User: The binder covers a patch of helices, strands and loops on the N-terminal domain of probable glutathione S-transferase 9 from Caenorhabditis elegans. What does that surface offer?

Target: VSYKLIYFQSRGNGEIARQVFAFAGQEFIDERISKEQWAEIKNMTPFGQVPVLEVDGRQLAQSITIVRYLSKQFGISG

Starting 91-residue minibinder: MLSPEELLEEMQEILDSNLSDEEKKDKLFEIFKELLEVVELSFDDSKGSHEEVMPNFIRMFYEKKEKGMSAGEFMKQKAKKVMIHYELLNQ

Modelled complex:
């Protein structure tokens, strides 16, 4: 399964997902976008928001939703 | 509570109706809120979420409307995105 996380360089709302990947030891593409890149892709995202997780090209949005999904996939429960 | 498939059928009935554009918009937004709830994409603000789907969805709607997109086109595109979430979350 191919994972790509799309978010800004900053830690913000994308950082928990990055931490989940790191904890699981799961490789992923950490695509850190600039404000200029965001302006170009915003209307292609599900809800006009980042972070966005791509799972084999299928986009999942909302930071909490992404973390819940990854936690389930990697067997990490709260 | 209606299934996601039943909610999509309700949306299509609204789209096919003789309601005014404003009435369609209002009804479609209410159905979309229920769809988000059923597929577990609505956020509970008491949990401190910084990402609220409906406010940004509403902004996107008006931006697209200014560029000539109908309410029907917009809602179909967004419902498709929600169903992708549903499929992934229920694997």
């Amino acid at each position: 399964v191919s994972y790509k996380l799309i978010y800004f360089q900053s830690r913000g709302n994308g950082e928990i997902a990055r931490q989940v990947f790191a904890f699981a030891g799961q490789e992923f593409i950490d695509e850190r976008i600039s404000k200029e890149q965001w302006a170009e892709i915003k209307n292609m995202t599900p809800f006009g928001q980042v972070p966005v997780l791509e799972v084999d090209g299928r986009q999942l949005a909302q930071s909490i939703t992404i973390v819940r999904y990854l936690s389930k996939q990697f067997g990490i429960s709260g | 509570m209606l299934s996601p498939e039943e909610l999509l059928e309700e949306m299509q009935e609204i789209l096919d109706s003789n309601l005014s554009d404003e009435e369609k918009k209002d009804k479609l937004f209410e159905i979309f809120k229920e769809l988000l709830e059923v597929v577990e994409l609505s956020f509970d603000d008491s949990k401190g979420s910084h990402e609220e789907v409906m406010p940004n969805f509403i902004r996107m709607f008006y931006e697209k409307k200014e560029k000539g997109m109908s309410a029907g086109e917009f809602m179909k595109q967004k419902a498709k995105k929600v169903m992708i979430h549903y499929e992934l979350l229920n694997q």

Model: A target loop presents Pro46, Phe47 and exposed backbone. Nearby lie Val55, Arg58 and Leu60 on strands, Gln62 in another loop, and Thr65 and Tyr69 on a helix. The binder meets them mainly with its second, third and fourth helices. All structures and outcomes here are a model's predictions, plausible but unverified by measurement.

User: Binder Glu40, in helix 2, has no steady target contact. How does Glu40Met rate?

Model: Beneficial, most likely, so it enters the working design. Methionine packs on target Phe47 and Gln62, and binder His85 gains contact with target Ala61, though binder Leu41 leaves target Thr65. A flexible, nonpolar chain probably suits the aromatic ring better than a carboxylate does.

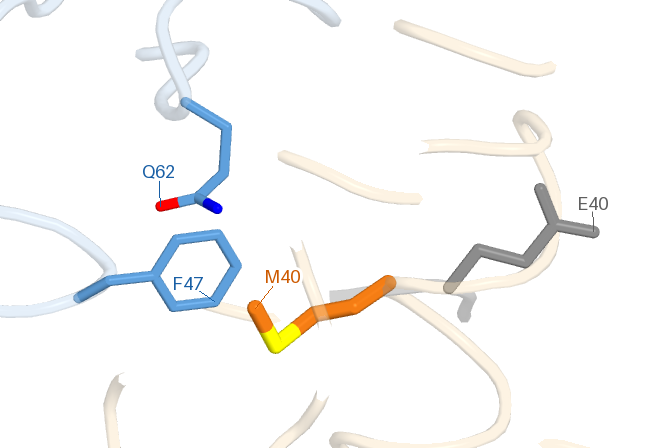
Glu40Met near target Phe47 and Gln62, with the old side chain overlaid in gray, the new one in orange and target residues in blue. The close-ups each come from a single predicted structure, whose polar contacts are dashed; some don't hold up in repeat predictions, and the text doesn't count them.

User: Binder Met60, in helix 3, touches target Asn43 and Gly48. His85, in helix 4, packs on target Phe47, Leu60 and Ala61 and hydrogen-bonds to the Ala61 backbone. Does Met60Val + His85Ser favour complex formation?

Model: It is strongly disfavoured in the prediction, and the pair is dropped. No reliable pose emerges. Shrinking both side chains may leave gaps, but their effects cannot be separated here.

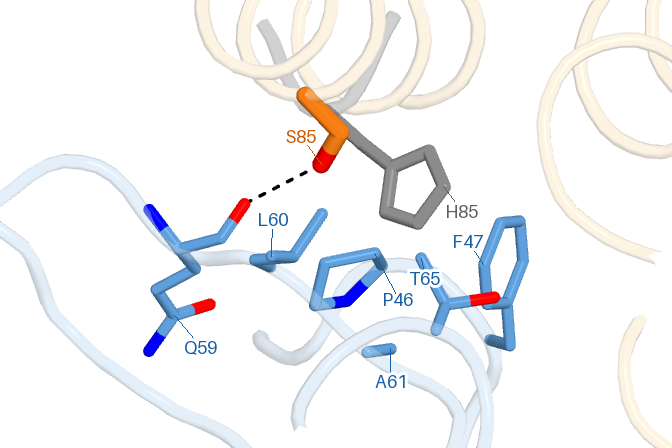
The His85Ser site with target Pro46, Phe47, Leu60 and Ala61.

User: Binder Phe57, in helix 3, rests on target Phe47. Any binding penalty from Phe57Ile?

Model: None; the model predicts a bonus, and it is kept. Isoleucine still meets Phe47. Binder Glu87 gains a salt bridge to target Arg58, while binder Phe43 loses target Arg68. The smaller side chain may let the helices settle more comfortably.

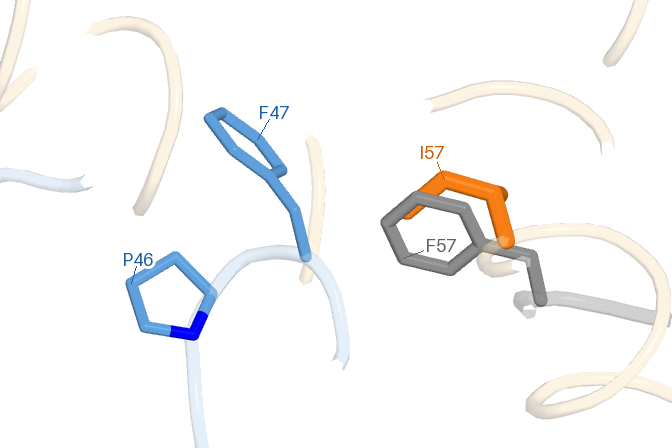
Phe57Ile beside target Pro46 and Phe47.

User: Binder Ser49, also in helix 3, touches target Gln62. Would Ser49Leu compromise the hold?

Model: Unlikely; the hold is predicted to tighten, and leucine joins the working design. It makes no lasting target contact, so the contacts do not explain the gain. Leucine's greater preference for helices is one possibility.

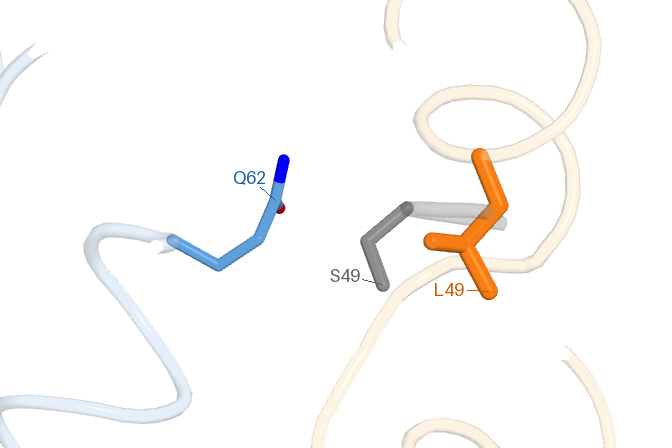
Ser49Leu with target Gln62.

User: Binder Gln91, at the chain's end, hydrogen-bonds through its backbone to target Lys72. Is Gln91Leu a downgrade?

Model: Yes, a predicted downgrade, so glutamine stays. Leucine has no steady contact. It has the same backbone atoms, so the bond is presumably lost through a shift of the tail.

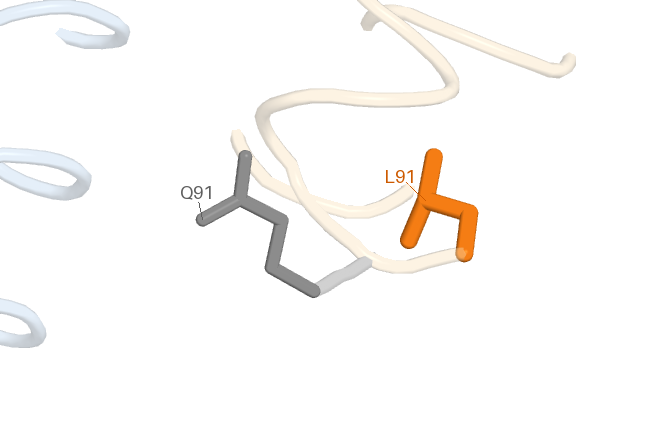
Gln91Leu with the old binder overlaid on the new pose and no target residue near enough to draw.

User: Binder His85 now packs on target Pro46, Phe47 and Leu60 and bonds to the Ala61 backbone. Which binds more strongly, His85Gln or the working design?

Model: The working design, by prediction, so histidine remains. Glutamine preserves the hydrogen bond and the contacts with Phe47 and Leu60, but loses Pro46. That suggests the bond cannot make up for poorer packing.

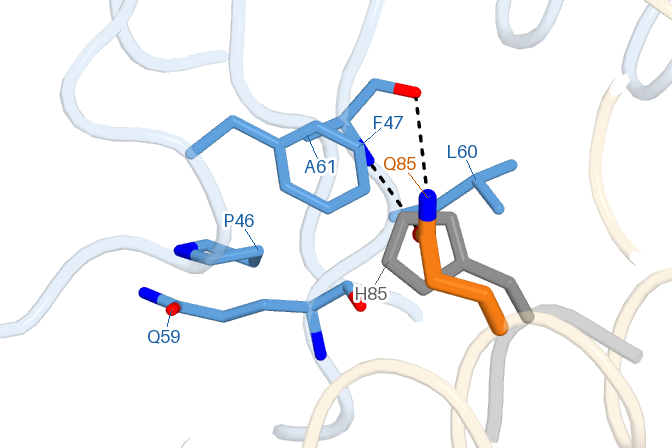
His85Gln among target Pro46, Phe47, Leu60 and Ala61.

User: Binder Asn56, in helix 3, hydrogen-bonds to the backbone of target Phe47. How would you rate Asn56Val?

Model: Very harmful, most likely, and it is set aside. The model cannot place the binder with confidence. Valine's side chain cannot hydrogen-bond, and its branched, nonpolar shape may fit badly against the loop's polar backbone.

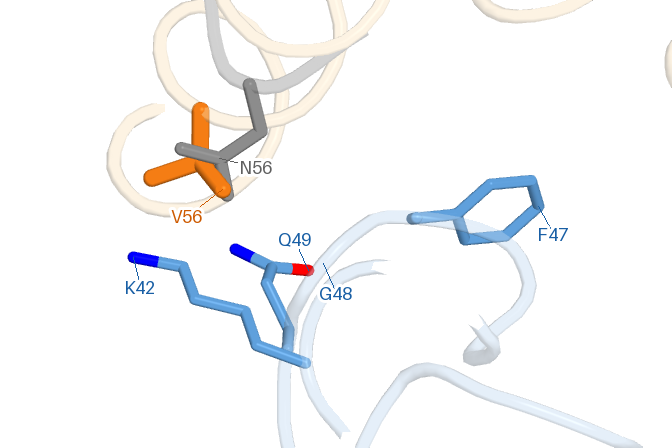
Asn56Val laid onto the earlier pose, near target Lys42, Phe47, Gly48 and Gln49.

User: Binder Lys64, in helix 3, grazes target Asn43. Leu89, in helix 4, packs on target Leu60, Thr65 and Tyr69. Is the complex favoured or disfavoured by Lys64His + Leu89Ala?

Model: Disfavoured, the model suggests, so neither is kept. Histidine packs on Asn43, while alanine only brushes Leu60 and Thr65. Elsewhere, binder Lys78, Lys81 and His85 gain contacts, and Met40, Ile57 and Met60 lose some. Lost leucine packing is a plausible cause, though the pairing leaves that open.

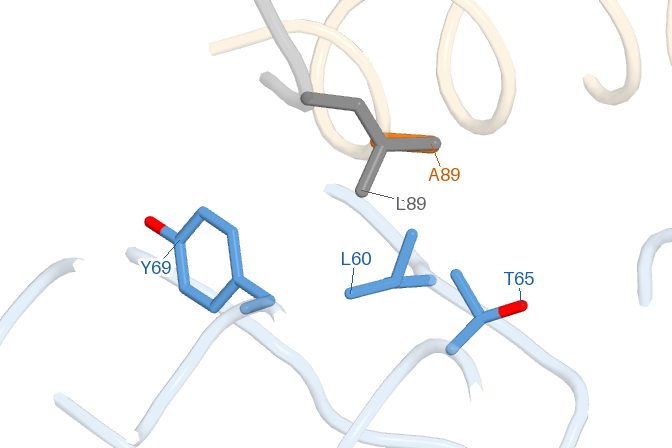
Leu89Ala facing target Leu60, Thr65 and Tyr69.

User: Binder Asp44, in a loop, touches target Gln62 and hydrogen-bonds to Thr65. Is there a penalty for Asp44Lys?

Model: None is predicted, and no bonus either, so aspartate stays. Lysine holds no steady contact. The aspartate's interactions may add little, perhaps because water competes for them.

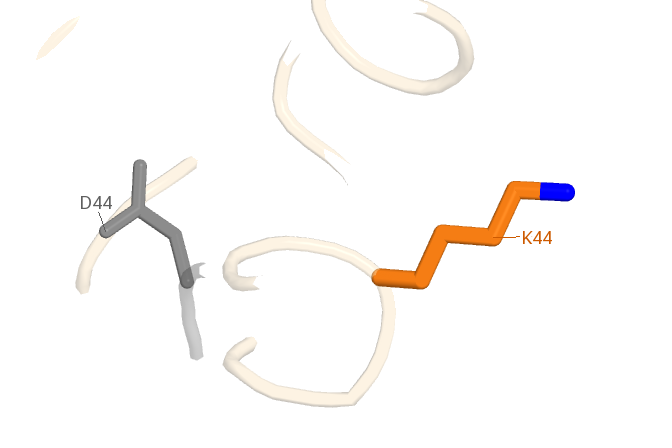
Asp44Lys with the old binder overlaid on the new pose and no target residue within drawing range.

User: Binder Val53, in helix 3, sits against target Phe47. Would Val53Glu loosen the binder's grip?

Model: Yes, severely, according to the model, and valine is retained. Glutamate still touches Phe47 and also reaches target Gln49. The likely cost is pressing a charge against a nonpolar ring without a compensating partner.

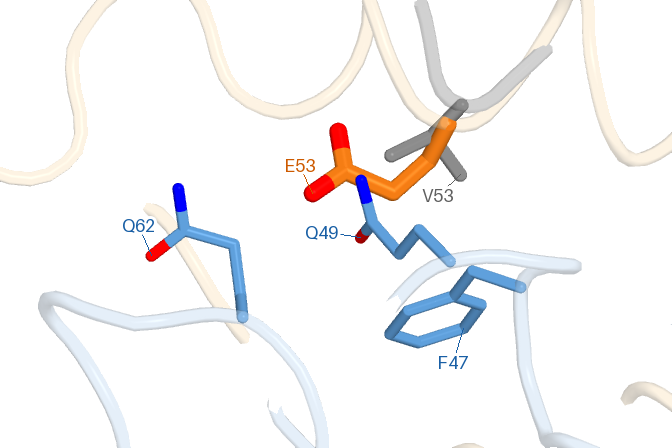
Val53Glu with target Phe47, Gln49 and Gln62.

User: Binder Leu89 still lies on target Leu60, Thr65 and Tyr69. Should Leu89Asp count as a downgrade?

Model: Yes, a large predicted one, and it is discarded. No dependable pose is found. Aspartate is short, charged and poor in helices, so it probably cannot cover this largely nonpolar patch. That fits the earlier result with alanine.

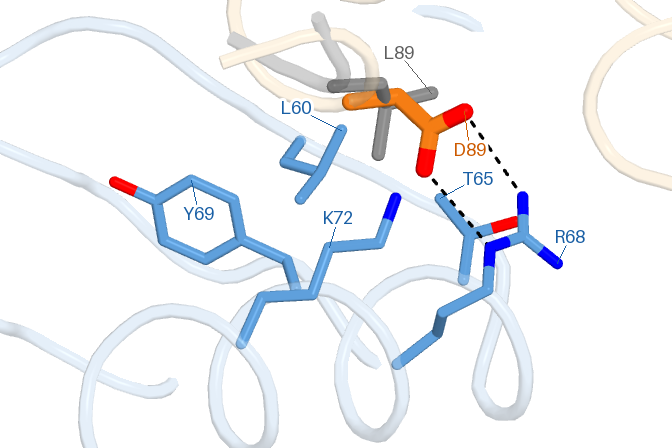
The Leu89Asp site with target Leu60, Thr65 and Tyr69.

User: Binder Met40 now packs on target Gln62 and Thr65. How does Met40Ile rank against the working design?

Model: The working design is expected to bind more strongly and keeps methionine. Isoleucine touches target Phe47 instead of Gln62 and Thr65. Being nonpolar seems insufficient here; the reach of an unbranched chain probably matters too.

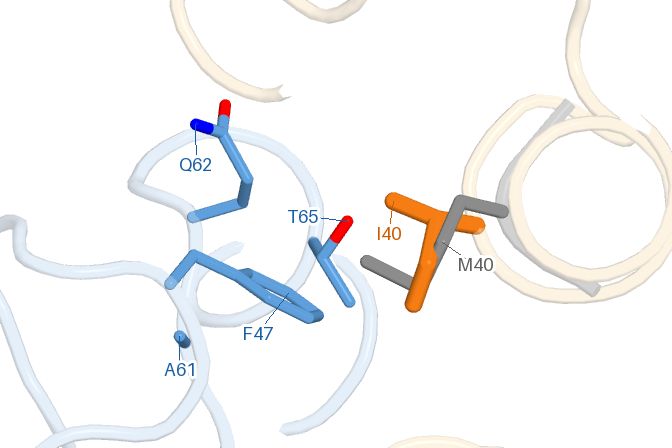
Met40Ile near target Phe47, Gln62 and Thr65.

User: Binder Leu88, in helix 4, packs on target Arg58 and Leu60. What is your rating of Leu88Phe?

Model: Very harmful, most likely, so leucine stays. The ring keeps those contacts and adds target Val55 and Tyr69, but binder Leu89 loses target Leu60. Phenylalanine may be too bulky, displacing its neighbour even as it touches more of the target.

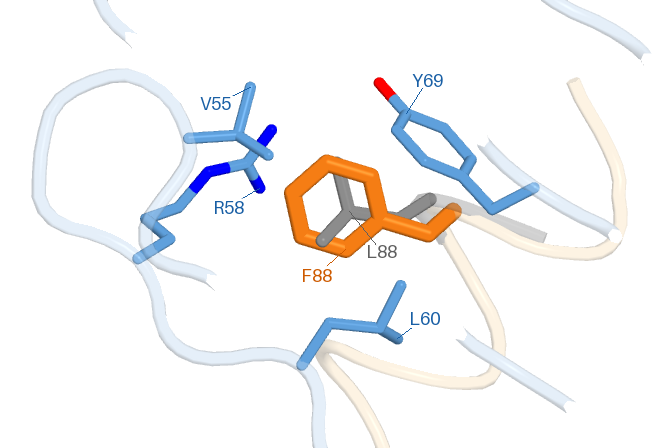
Leu88Phe among target Val55, Arg58, Leu60 and Tyr69.

User: Binder Met60 lies against target Asn43, Phe47 and Gly48. Does Met60Gly favour or disfavour the complex?

Model: Neither; predicted formation is about unchanged, and methionine remains. Glycine makes no steady contact, binder Lys64 settles on target Asn43, and binder Asn56 loses its bond to the target Phe47 backbone. Both methionine and that bond therefore look dispensable here. The cost of Asn56Val may owe more to valine's fit, and that of Met60Val + His85Ser to serine, although valine at 60 is untested alone.

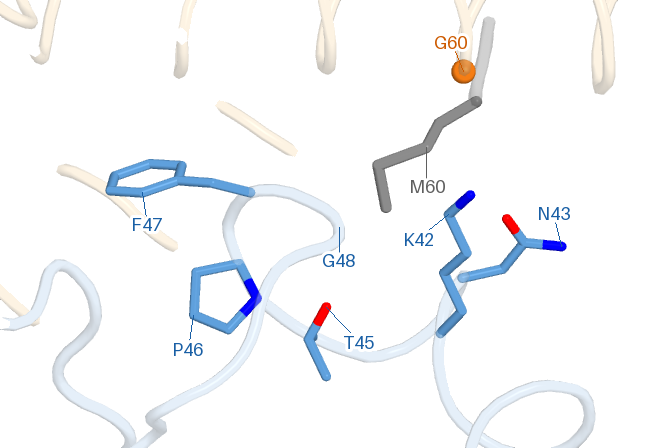
Met60Gly beside target Asn43, Phe47 and Gly48.

User: Binder Met40 touches target Gln62 and Thr65, while His85 contacts target Pro46, Phe47, Leu60 and the Ala61 backbone. Any penalty from Met40Gly + His85Gln?

Model: Yes, a heavy predicted penalty, and both are dropped. The pose becomes uncertain. His85Gln alone costs less, so glycine probably adds damage by removing packing and making helix 2 more flexible.

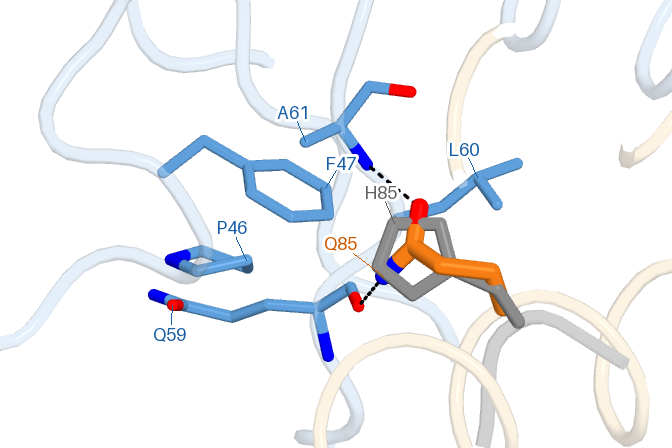
The His85Gln site in the paired substitution, with target Pro46, Phe47, Leu60 and Ala61.

User: Binder Lys78, in helix 4, hydrogen-bonds to the backbone of target Thr45 and Pro46. Would Lys78Tyr compromise the hold?

Model: Yes, the predicted hold is much weaker, so lysine stays. Tyrosine packs on Pro46 and bonds to its backbone, but loses Thr45. Binder Lys81 also leaves Pro46, while binder Arg59 gains a bond to target Asn43. Lysine's flexible, charged tip probably serves these backbone carbonyls better than a rigid ring.

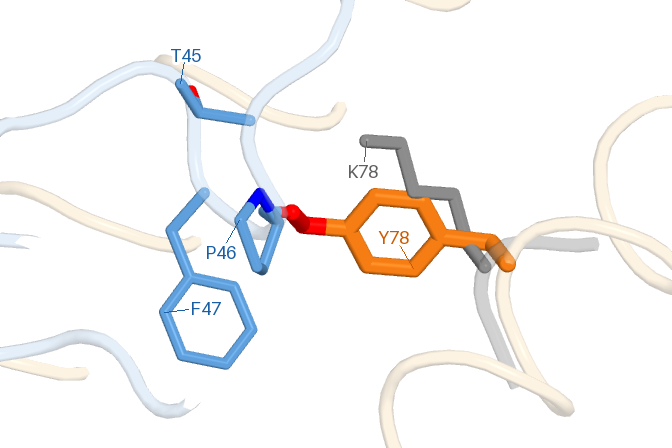
Lys78Tyr with target Thr45, Pro46 and Phe47.

User: Binder Phe43, in helix 2, packs on target Thr65, and Lys64 just reaches target Asn43. Is Phe43Trp + Lys64Gln a downgrade?

Model: No, a predicted upgrade, and both enter the working design. Tryptophan packs on target Thr65, Arg68 and Lys72, and its backbone hydrogen-bonds to Thr65 and Arg68. Glutamine packs on Asn43. The broad ring may suit the long arginine and lysine side chains, but neither substitution can take the credit alone.

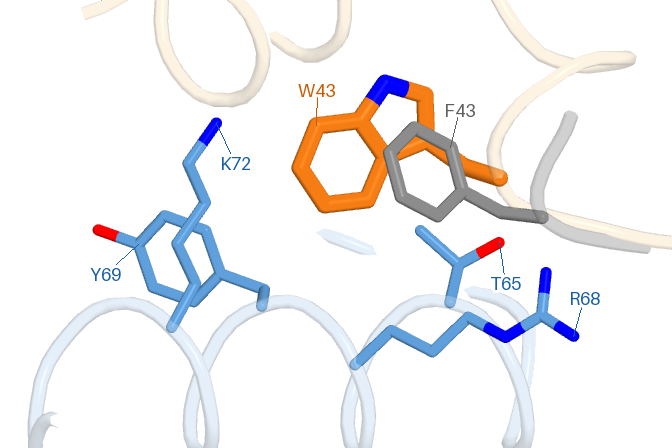
Phe43Trp with target Thr65, Arg68, Tyr69 and Lys72.

User: Binder Glu52, in helix 3, skims target Gln49. His85 packs on target Pro46, Phe47 and Leu60 and bonds to the Ala61 backbone. How does Glu52Tyr + His85Ile rank against the working design?

Model: Their predicted binding looks equivalent, so the working design stands. Tyrosine also only skims Gln49. Isoleucine loses the hydrogen bond but keeps the packing, including Pro46, which glutamine loses. Binder Trp43 and Asp44 gain contacts, while Val82 and Leu88 lose some. Packing may matter more than the bond at 85, though tyrosine could mask a cost.

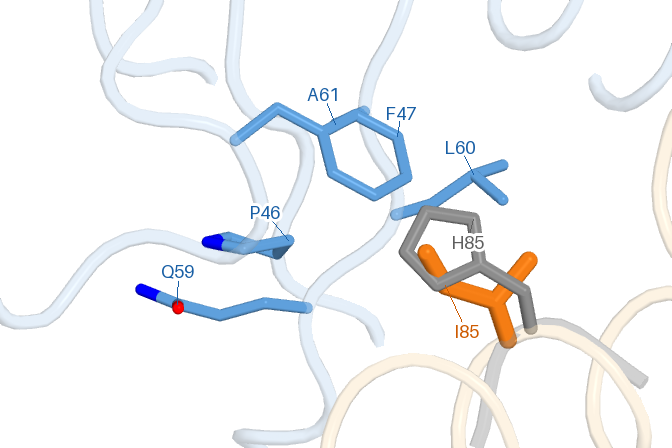
His85Ile among target Pro46, Phe47, Leu60 and Ala61.

User: Which design is best overall?

Model: The one carrying Glu40Met + Phe43Trp + Ser49Leu + Phe57Ile + Lys64Gln. It is predicted to bind far better than the start, with a confidently modelled interface.

Final sequence: MLSPEELLEEMQEILDSNLSDEEKKDKLFEIFKELLEVVMLSWDDSKGLHEEVMPNIIRMFYEQKEKGMSAGEFMKQKAKKVMIHYELLNQ

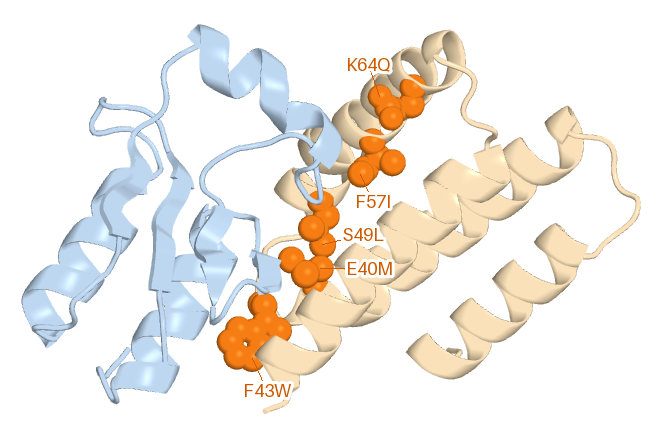
The whole final complex, with the target pale blue, the binder pale orange and side chains that differ from the start as orange spheres.

User: What does this target want from a binder?

Model: The predictions favour well-fitted nonpolar packing around target Phe47 and Leu60. On the binder, that means compact valine at 53 and isoleucine at 57 against Phe47, and leucines at 88 and 89 over Leu60. Position 85 bridges these areas, and histidine suits it, apparently by also covering target Pro46. Flexible methionine at 40 reaches target Gln62 and Thr65.

Along the target loop's backbone, the model prefers lysine at binder position 78 and asparagine at 56. It also favours tryptophan at 43 together with glutamine at 64, and leucine at 49 despite its lack of steady contact. Positions 44 and 60 appear more tolerant.

The predictions argue against negative charge at binder positions 53 and 89, aromatic bulk at 78 and 88, branched side chains like valine at 56 or isoleucine at 40, glutamine at 85 and leucine at 91. They favour a side chain that fits its spot over one that merely touches more of the target.